# Reshaping a nanobody against a clostridial HNH protein

A glutamate sits on a helix of our target, an HNH domain-containing protein from Clostridium, and the starting nanobody wraps its CDR2 loop around it. All structures and effects on binding here come from prediction, so read them as informed estimates rather than measurements.

Target: MSYKHCVNCGSTRLLQKHHVIHRSECGALIHCKKNLVYLCRKCHTEETYAVHQKNGHELDIKLKLEFQNWLESVFTEDRYTLDEIRKKLDISKDAARSLSKLMDIDRGAYCREDIIRTAMGGKIIDLEEIK

Starting nanobody: EVQLVESGGGLVQPGGSLRLSCAASGRTFSDYAMGWFRQAPGKGRELVASISHFGLLTYYPDSVEGRFTISRDNAKRMVYLQMNSLRAEDTAVYYCAALEGGAFDPPSYYWGQGTQVTVSS

Predicted complex (target, then binder):
Amino acid sequence: MSYKHCVNCGSTRLLQKHHVIHRSECGALIHCKKNLVYLCRKCHTEETYAVHQKNGHELDIKLKLEFQNWLESVFTEDRYTLDEIRKKLDISKDAARSLSKLMDIDRGAYCREDIIRTAMGGKIIDLEEIK
Amino acid sequence: EVQLVESGGGLVQPGGSLRLSCAASGRTFSDYAMGWFRQAPGKGRELVASISHFGLLTYYPDSVEGRFTISRDNAKRMVYLQMNSLRAEDTAVYYCAALEGGAFDPPSYYWGQGTQVTVSS
């Protein structure tokens, strides 16, 4: 049985795709599957609490923190080559090259913290920002 | 692939409580959003709780809101459903489900075998 639903309210109607990390925040992740979730039209754009609306900050932060936690779960070593990053993010070689321009390289590899911070658009989120 | 095994079902009086457990085995548990569904005789399967991959987003339909609580422990590979203030209409087979969903492909479900919950005086 196939079932799609809004990650915020559970609705199965009028589902729209949402990039958790926006193109302006990190364009390399546009085709990263883990960077995409479904939101219904109400939670995506229409209601004041929608992720793109004035009061959507809480939802936006929760989605970004979910993505950040995923990054931390797949990047468990101290350093990675660009090809290792590409494979873990499941992005194209061109996207990985684009990502590498935003990070410092040391002896052919990139450090874990820089990878995660860059993939988050330059800013690490913690739970205190939700409260 | 992931395999799911539910437990904790049984017979309970109206107003009582049960805690369902779902043990996951297989590949990375954090790759899945998790849900509990139920199916009463002669009815379709309905979602009664869902939880995001790391627990930051939960959803409940109005019929169980305030009475049911979903939680997960990724280190133990467990999902739980705490059911309080049970009513006769909560009687159903309860299924644990793992939802592997990307935006480009339809989500895939992995289902447990189900556990019977019966609320009766």

Numbering is sequential along each chain, with no antibody scheme. The glutamate is target E66, which hydrogen bonds to nanobody S52 and the backbone of residues 53 to 56. CDR3 lies against the target's N-terminus and the stretch from K33 to Y38. Each step makes replacements in the working design, initially this nanobody, and is compared with it.

## Step 1: What do S52->D, G55->F and L56->F do?

Prediction: a large loss, with no reliable pose.

All three positions belong to the turn that holds target E66. Aspartate would plausibly repel that glutamate, and phenylalanine may strain a turn built around glycine.

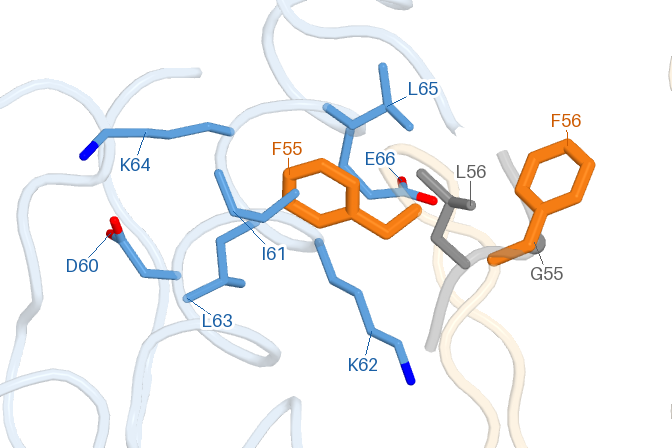
G55->F and L56->F overlaid on the earlier pose near target L65 and E66, with old side chains gray, new ones orange and target residues blue. In every panel, a dashed line is a polar contact in that particular model; the description keeps to bonds found in a majority of the models.

## Step 2: How do L57->I, P107->G and S108->Y fare?

Prediction: a gain, and this becomes the working design.

In CDR3, S108 has no steady partner, whereas Y108 pairs backbones with target Y3, packs against Y3 and H5, and hydrogen bonds to H5. That probably outweighs looser packing at 107 and A103's lost contacts with target L36 and Y38. I57 keeps leucine's neighbors, target V7, K62 and L63.

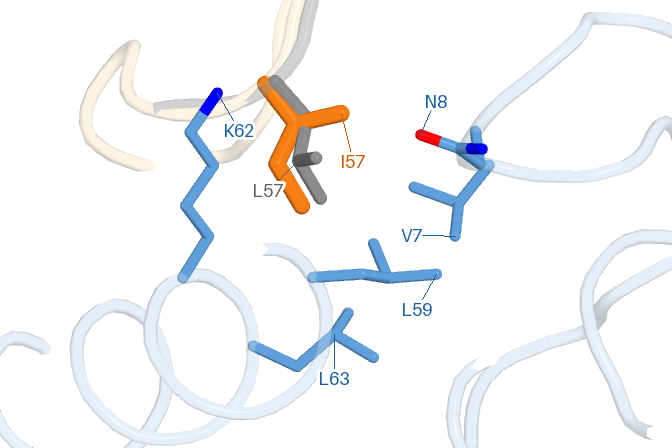
L57->I beside target V7, K62 and L63.

## Step 3: What about S52->N, L56->D and Y59->L?

Prediction: these are expected to hurt badly, and no dependable pose emerges.

In the working design, L56 rests on target L65 and E66, and Y59 covers C9 and G10. Aspartate would bring negative charge near E66, leucine removes a flat ring, and asparagine may not reproduce serine's bond to E66.

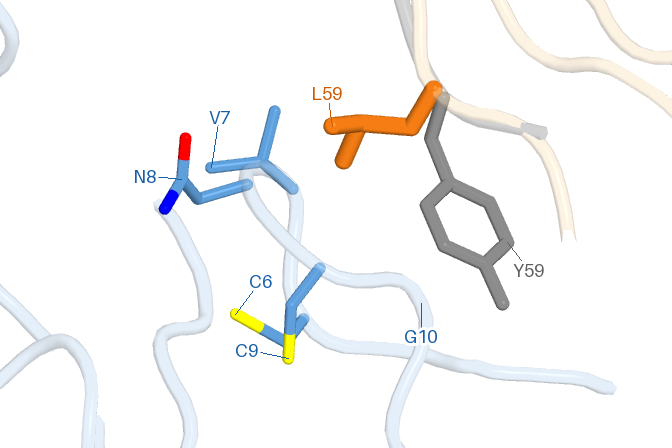
Y59->L overlaid on the earlier pose near target C9 and G10.

## Step 4: What follows from I57->V, G102->L and D105->G?

Prediction: the variant underperforms in silico.

The shorter V57 only grazes the patch that isoleucine covers, and L102 merely brushes target L36. G105 trades a salt bridge with target K4 for a backbone hydrogen bond. Thinner packing at 57 may contribute to the loss.

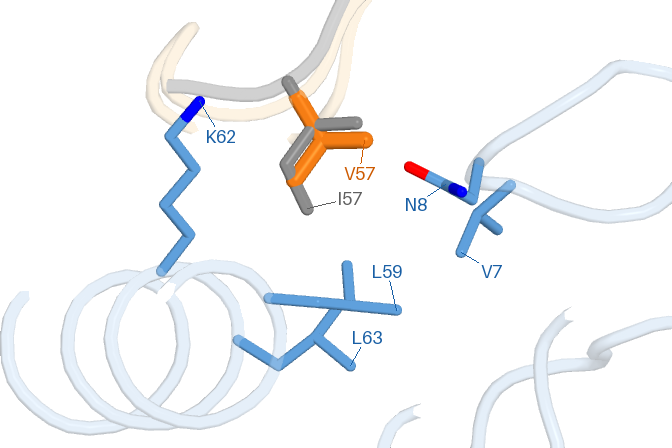
I57->V beside target V7, K62 and L63.

## Step 5: What do T28->P, G102->V and P106->I change?

Prediction: a large gain, so all three carry forward.

G102 only skims target K33, but V102 packs against K17, L36, V37 and Y38 and makes a backbone hydrogen bond to K17. Position 106 exchanges packing on target Y38 for a backbone bond to S2. CDR1 position 28 stays out of contact, so a better-seated CDR3 is the likely explanation.

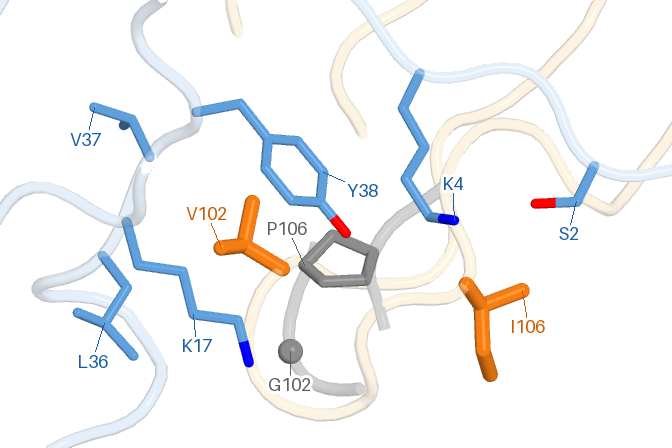
G102->V and P106->I near target S2, K17 and L36 to Y38, with the old nanobody overlaid on the new pose.

## Step 6: How do D31->G, H53->I and V102->L compare?

Prediction: a loss.

L102 gives up valine's contacts and just reaches target K33, suggesting that the longer chain fits poorly. In CDR1, G31 keeps a backbone bond to target K34 but cannot form aspartate's salt bridge. I53 preserves the backbone bond to target E66.

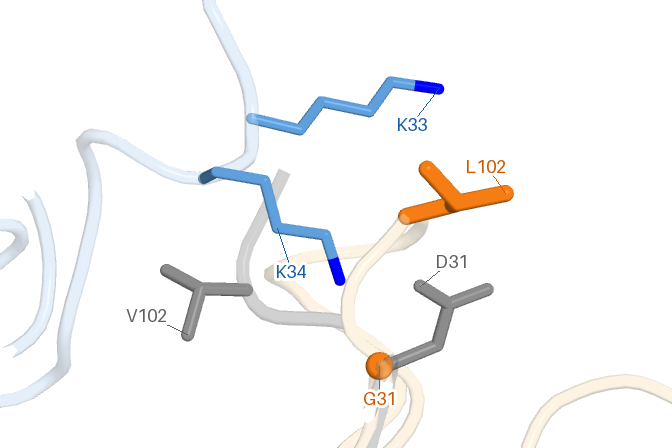
V102->L and D31->G near target K33 and K34, with the old nanobody overlaid on the new pose.

## Step 7: What comes of Y59->W, I106->F and G107->R?

Prediction: the design underperforms by a wide margin in silico.

W59 adds packing on target N8 and a bond to the C9 backbone. However, F106 loses the bond to target S2, R107 makes only glancing contacts, and V102 leaves target K17 and L36. The added bulk may unseat CDR3.

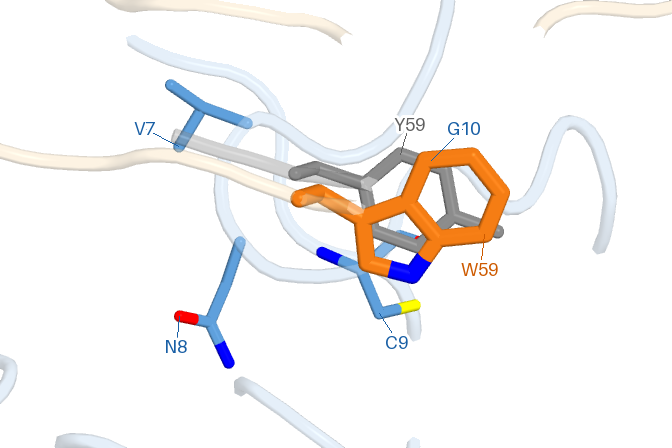
Y59->W beside target N8, C9 and G10.

## Step 8: What about S50->T, F104->R and D105->L?

Prediction: a large loss, without a trustworthy pose.

S50 only brushes target H5, while F104 packs on K33 and D105 engages K4, K17 and Y38. Adding positive charge and removing negative charge probably suits these lysines poorly.

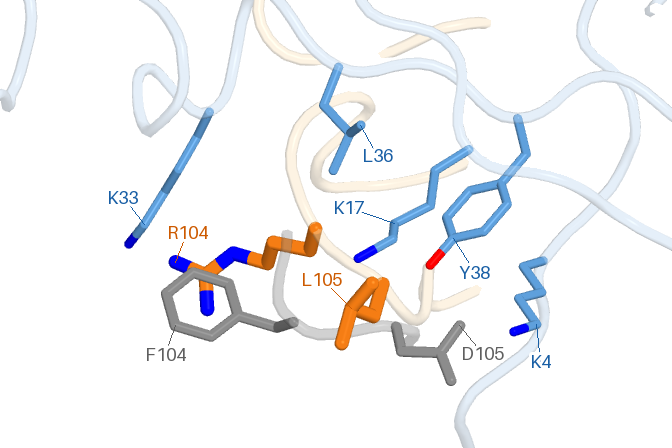
D105->L and F104->R near target K4, K17, K33 and Y38.

## Step 9: What do S50->Q, A103->K and Y108->G do?

Prediction: they are expected to hurt substantially.

The pose shifts. Q50 bonds to the backbone of target C6, but K103 loses alanine's packing on K33, and G108 keeps only a faint touch on Y3. Framework F37 and L47 also leave target Y3, suggesting that the tyrosine helps anchor this edge.

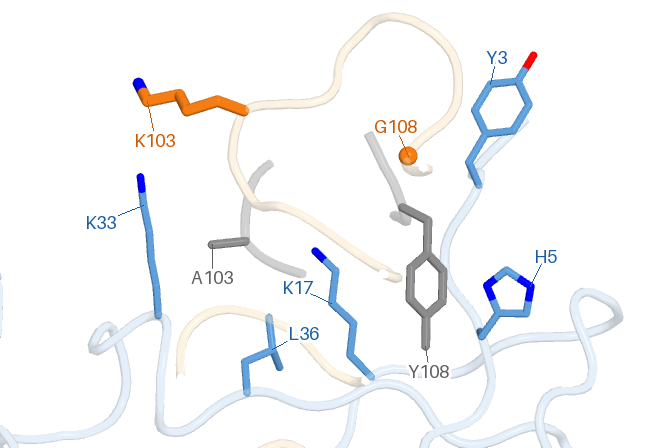
Y108->G and A103->K near target Y3, H5 and K33.

## Step 10: How do I57->F, F104->Y and D105->E fare?

Prediction: a large loss.

F57 spreads onto target N8, L59 and E66. Y104 moves from target K33 to Y38, and E105 leaves aspartate's partners to pair with K33. Meanwhile, D31 loses its salt bridge to target K34 and S52 its packing on E66. The larger residues may gain contacts at the expense of overall fit.

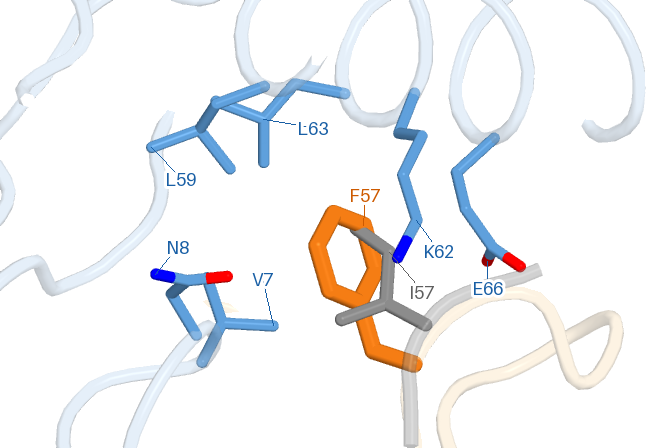
I57->F among target V7, N8, L59, K62, L63 and E66.

## Step 11: What happens with D31->T, F54->S and Y108->F?

Prediction: a steep loss, with no convincing pose.

F54 lies along target E66, N69, W70 and S73, a surface serine is too small to cover. The other replacements remove the charge that pairs with target K34 and the hydroxyl that probably bonds to H5. Any of these could matter.

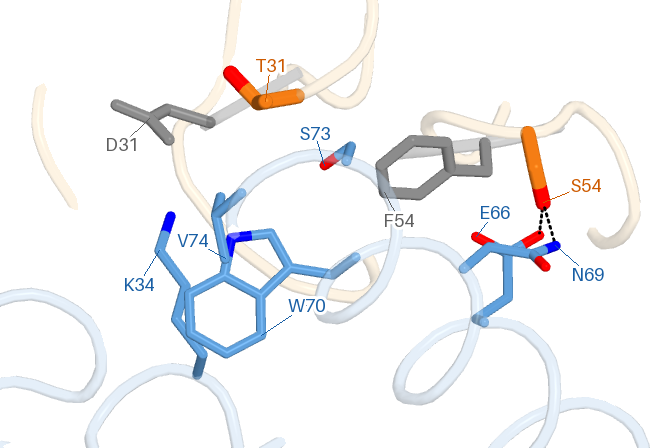
F54->S and D31->T near target K34, E66, N69 and W70.

## Step 12: What do I57->L, G107->F and Y109->R bring?

Prediction: they underperform in silico.

L57 loses touch with target V7, and position 109 has no steady partner either way. F107 packs on target S2 while CDR3 rearranges, with I106 moving onto L36 and V37 and V102 leaving K17 and L36. As in step 7, bulk at 107 may displace the valine.

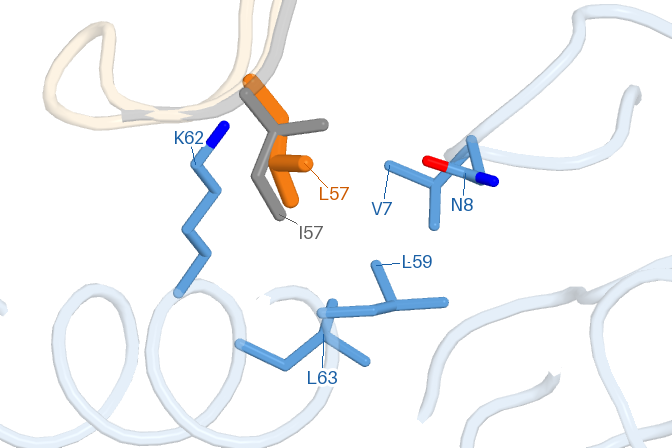
I57->L beside target V7, K62 and L63.

## Step 13: What about G55->K, L56->Y and F104->Y?

Prediction: a large loss, and the pose is uncertain.

Lysine might seem a natural partner for target E66, but G55 bonds to it through the backbone. As in step 1, enlarging 55 and 56 may distort the turn. The hydroxyl added at 104, near target K33, cannot be judged separately.

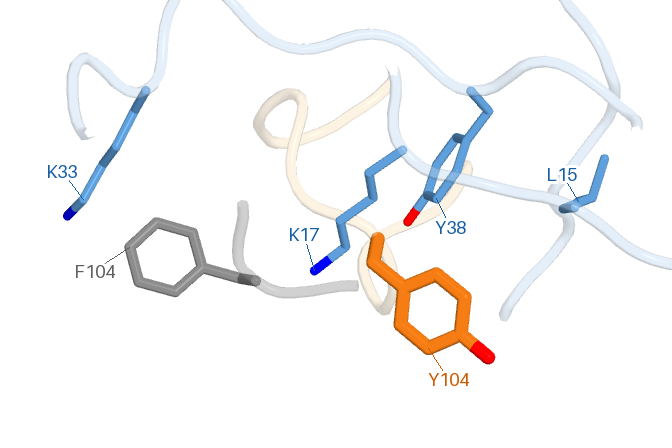
F104->Y overlaid on the earlier pose near target K17, K33 and Y38.

## Step 14: How do S52->K, L99->A and V102->I compare?

Prediction: they are expected to hurt.

K52 packs against target V7, L63 and E66 but loses serine's hydrogen bond and forms no salt bridge. A99 drops a faint contact with target Y38. I102, like leucine before it, only skims target K33, which hints at a tight size limit.

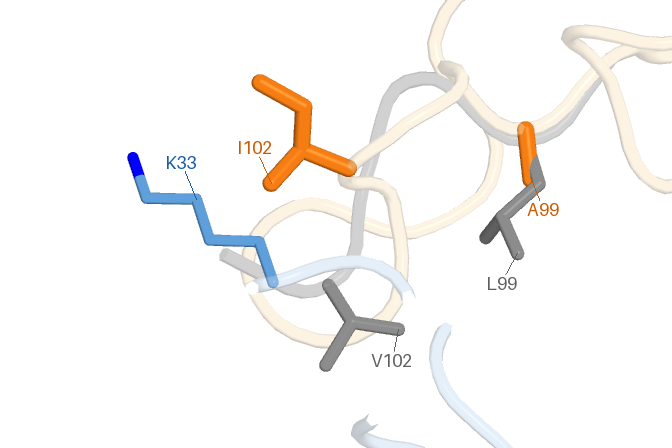
V102->I and L99->A near target K33, with the old nanobody overlaid on the new pose.

## Step 15: What follows from H53->W, I106->P and G107->S?

Prediction: a large loss.

W53 keeps the backbone bond to target E66 and adds packing on K34 and E66. P106, lacking a backbone NH, loses the bond to target S2 and rests on K4, while S107 has no steady contact. The pose shifts, perhaps because CDR3 is stiffer, and V102 loses its bond to target K17.

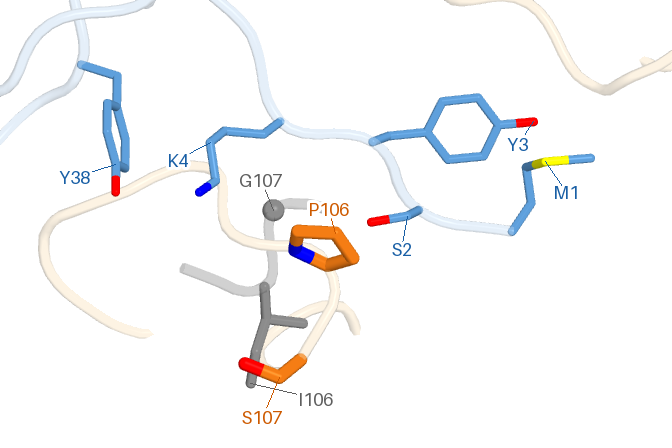
I106->P and G107->S near target S2, Y3 and K4.

## Step 16: What do S50->Q, L99->D and F104->L change?

Prediction: essentially no difference, so the working design stays.

Q50 and D99 replace faint contacts with hydrogen bonds to target H5, and Q50 also reaches the C6 and V7 backbone. In exchange, L104 leaves target K33 and framework L47 leaves Y3 and H5. These effects seem to cancel.

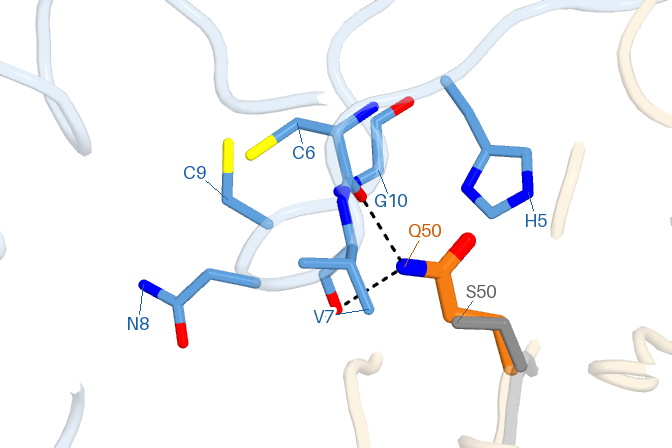
S50->Q beside target H5, C6 and V7.

## Step 17: How do H53->A, L99->D and D105->G fare?

Prediction: the variant outperforms in silico and becomes the working design.

A53 keeps the backbone bond to target E66. D99 has no steady partner, and G105 gives up aspartate's contacts to graze target L36 to Y38. The benefit appears indirect: E100 gains a salt bridge to target K33 and a backbone bond to K34, while V102 leaves K17. D31 swaps its salt bridge for a bond to target W70. D105->G also appears in the loss at step 4, so context probably matters.

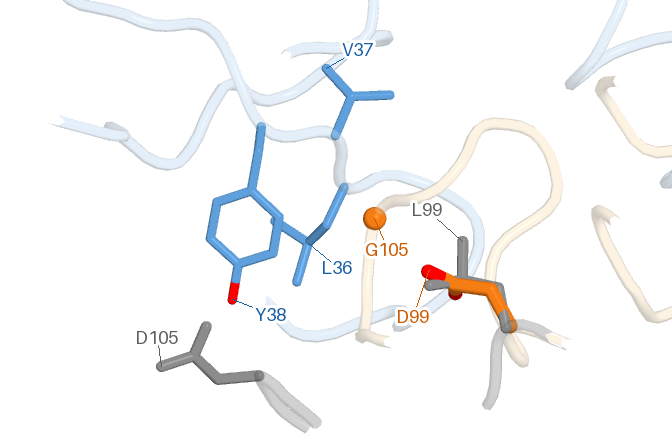
D105->G and L99->D near target L36 to Y38, with the old nanobody overlaid on the new pose.

## What this target wants

The best design combines steps 2, 5 and 17. It has a confidently modelled interface and a large predicted gain over the start.

Final nanobody: EVQLVESGGGLVQPGGSLRLSCAASGRPFSDYAMGWFRQAPGKGRELVASISAFGLITYYPDSVEGRFTISRDNAKRMVYLQMNSLRAEDTAVYYCAADEGVAFGIGYYYWGQGTQVTVSS

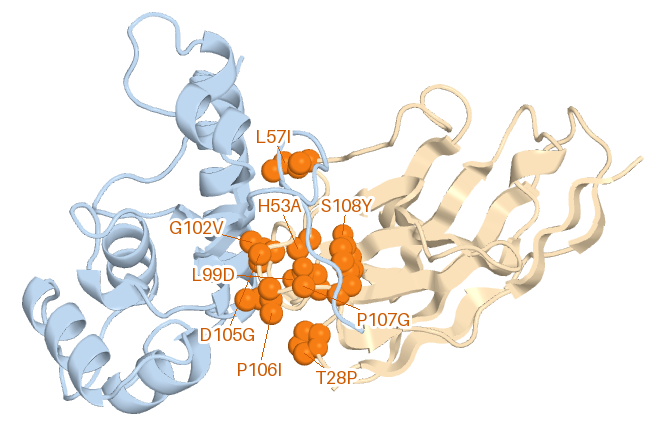
The final complex, with the target pale blue, the nanobody pale orange and side chains that differ from the start as orange spheres.

Replacements come in groups, so lessons about single positions are inferences. The predictions favor a CDR2 turn that cradles target E66, with a small hydrogen-bonding serine at 52, glycine at 55 and leucine at 56. Position 53 works through its backbone and can be small. Around the turn, they favor aromatic F54 against target N69 and W70, isoleucine at 57 against V7, K62 and L63, and Y59 over C9 and G10.

At the target's N-terminus, they favor Y108 on Y3 and H5, supported by framework F37 and L47. Near target K33 and K34, they favor acidic D31 and E100. The rest of CDR3 appears to need compact hydrophobic residues and flexibility. In the final model, V102 packs on target K34, E66 and W70, F104 on H5 and V7, and I106 on K33, with glycines at 105 and 107.

The predictions argue against bulk or charge at 52, 55 and 56, anything larger than valine at 102, large side chains at 107 and added positive charge in CDR3. A new contact seems to help only when the surrounding loops can still settle against the target.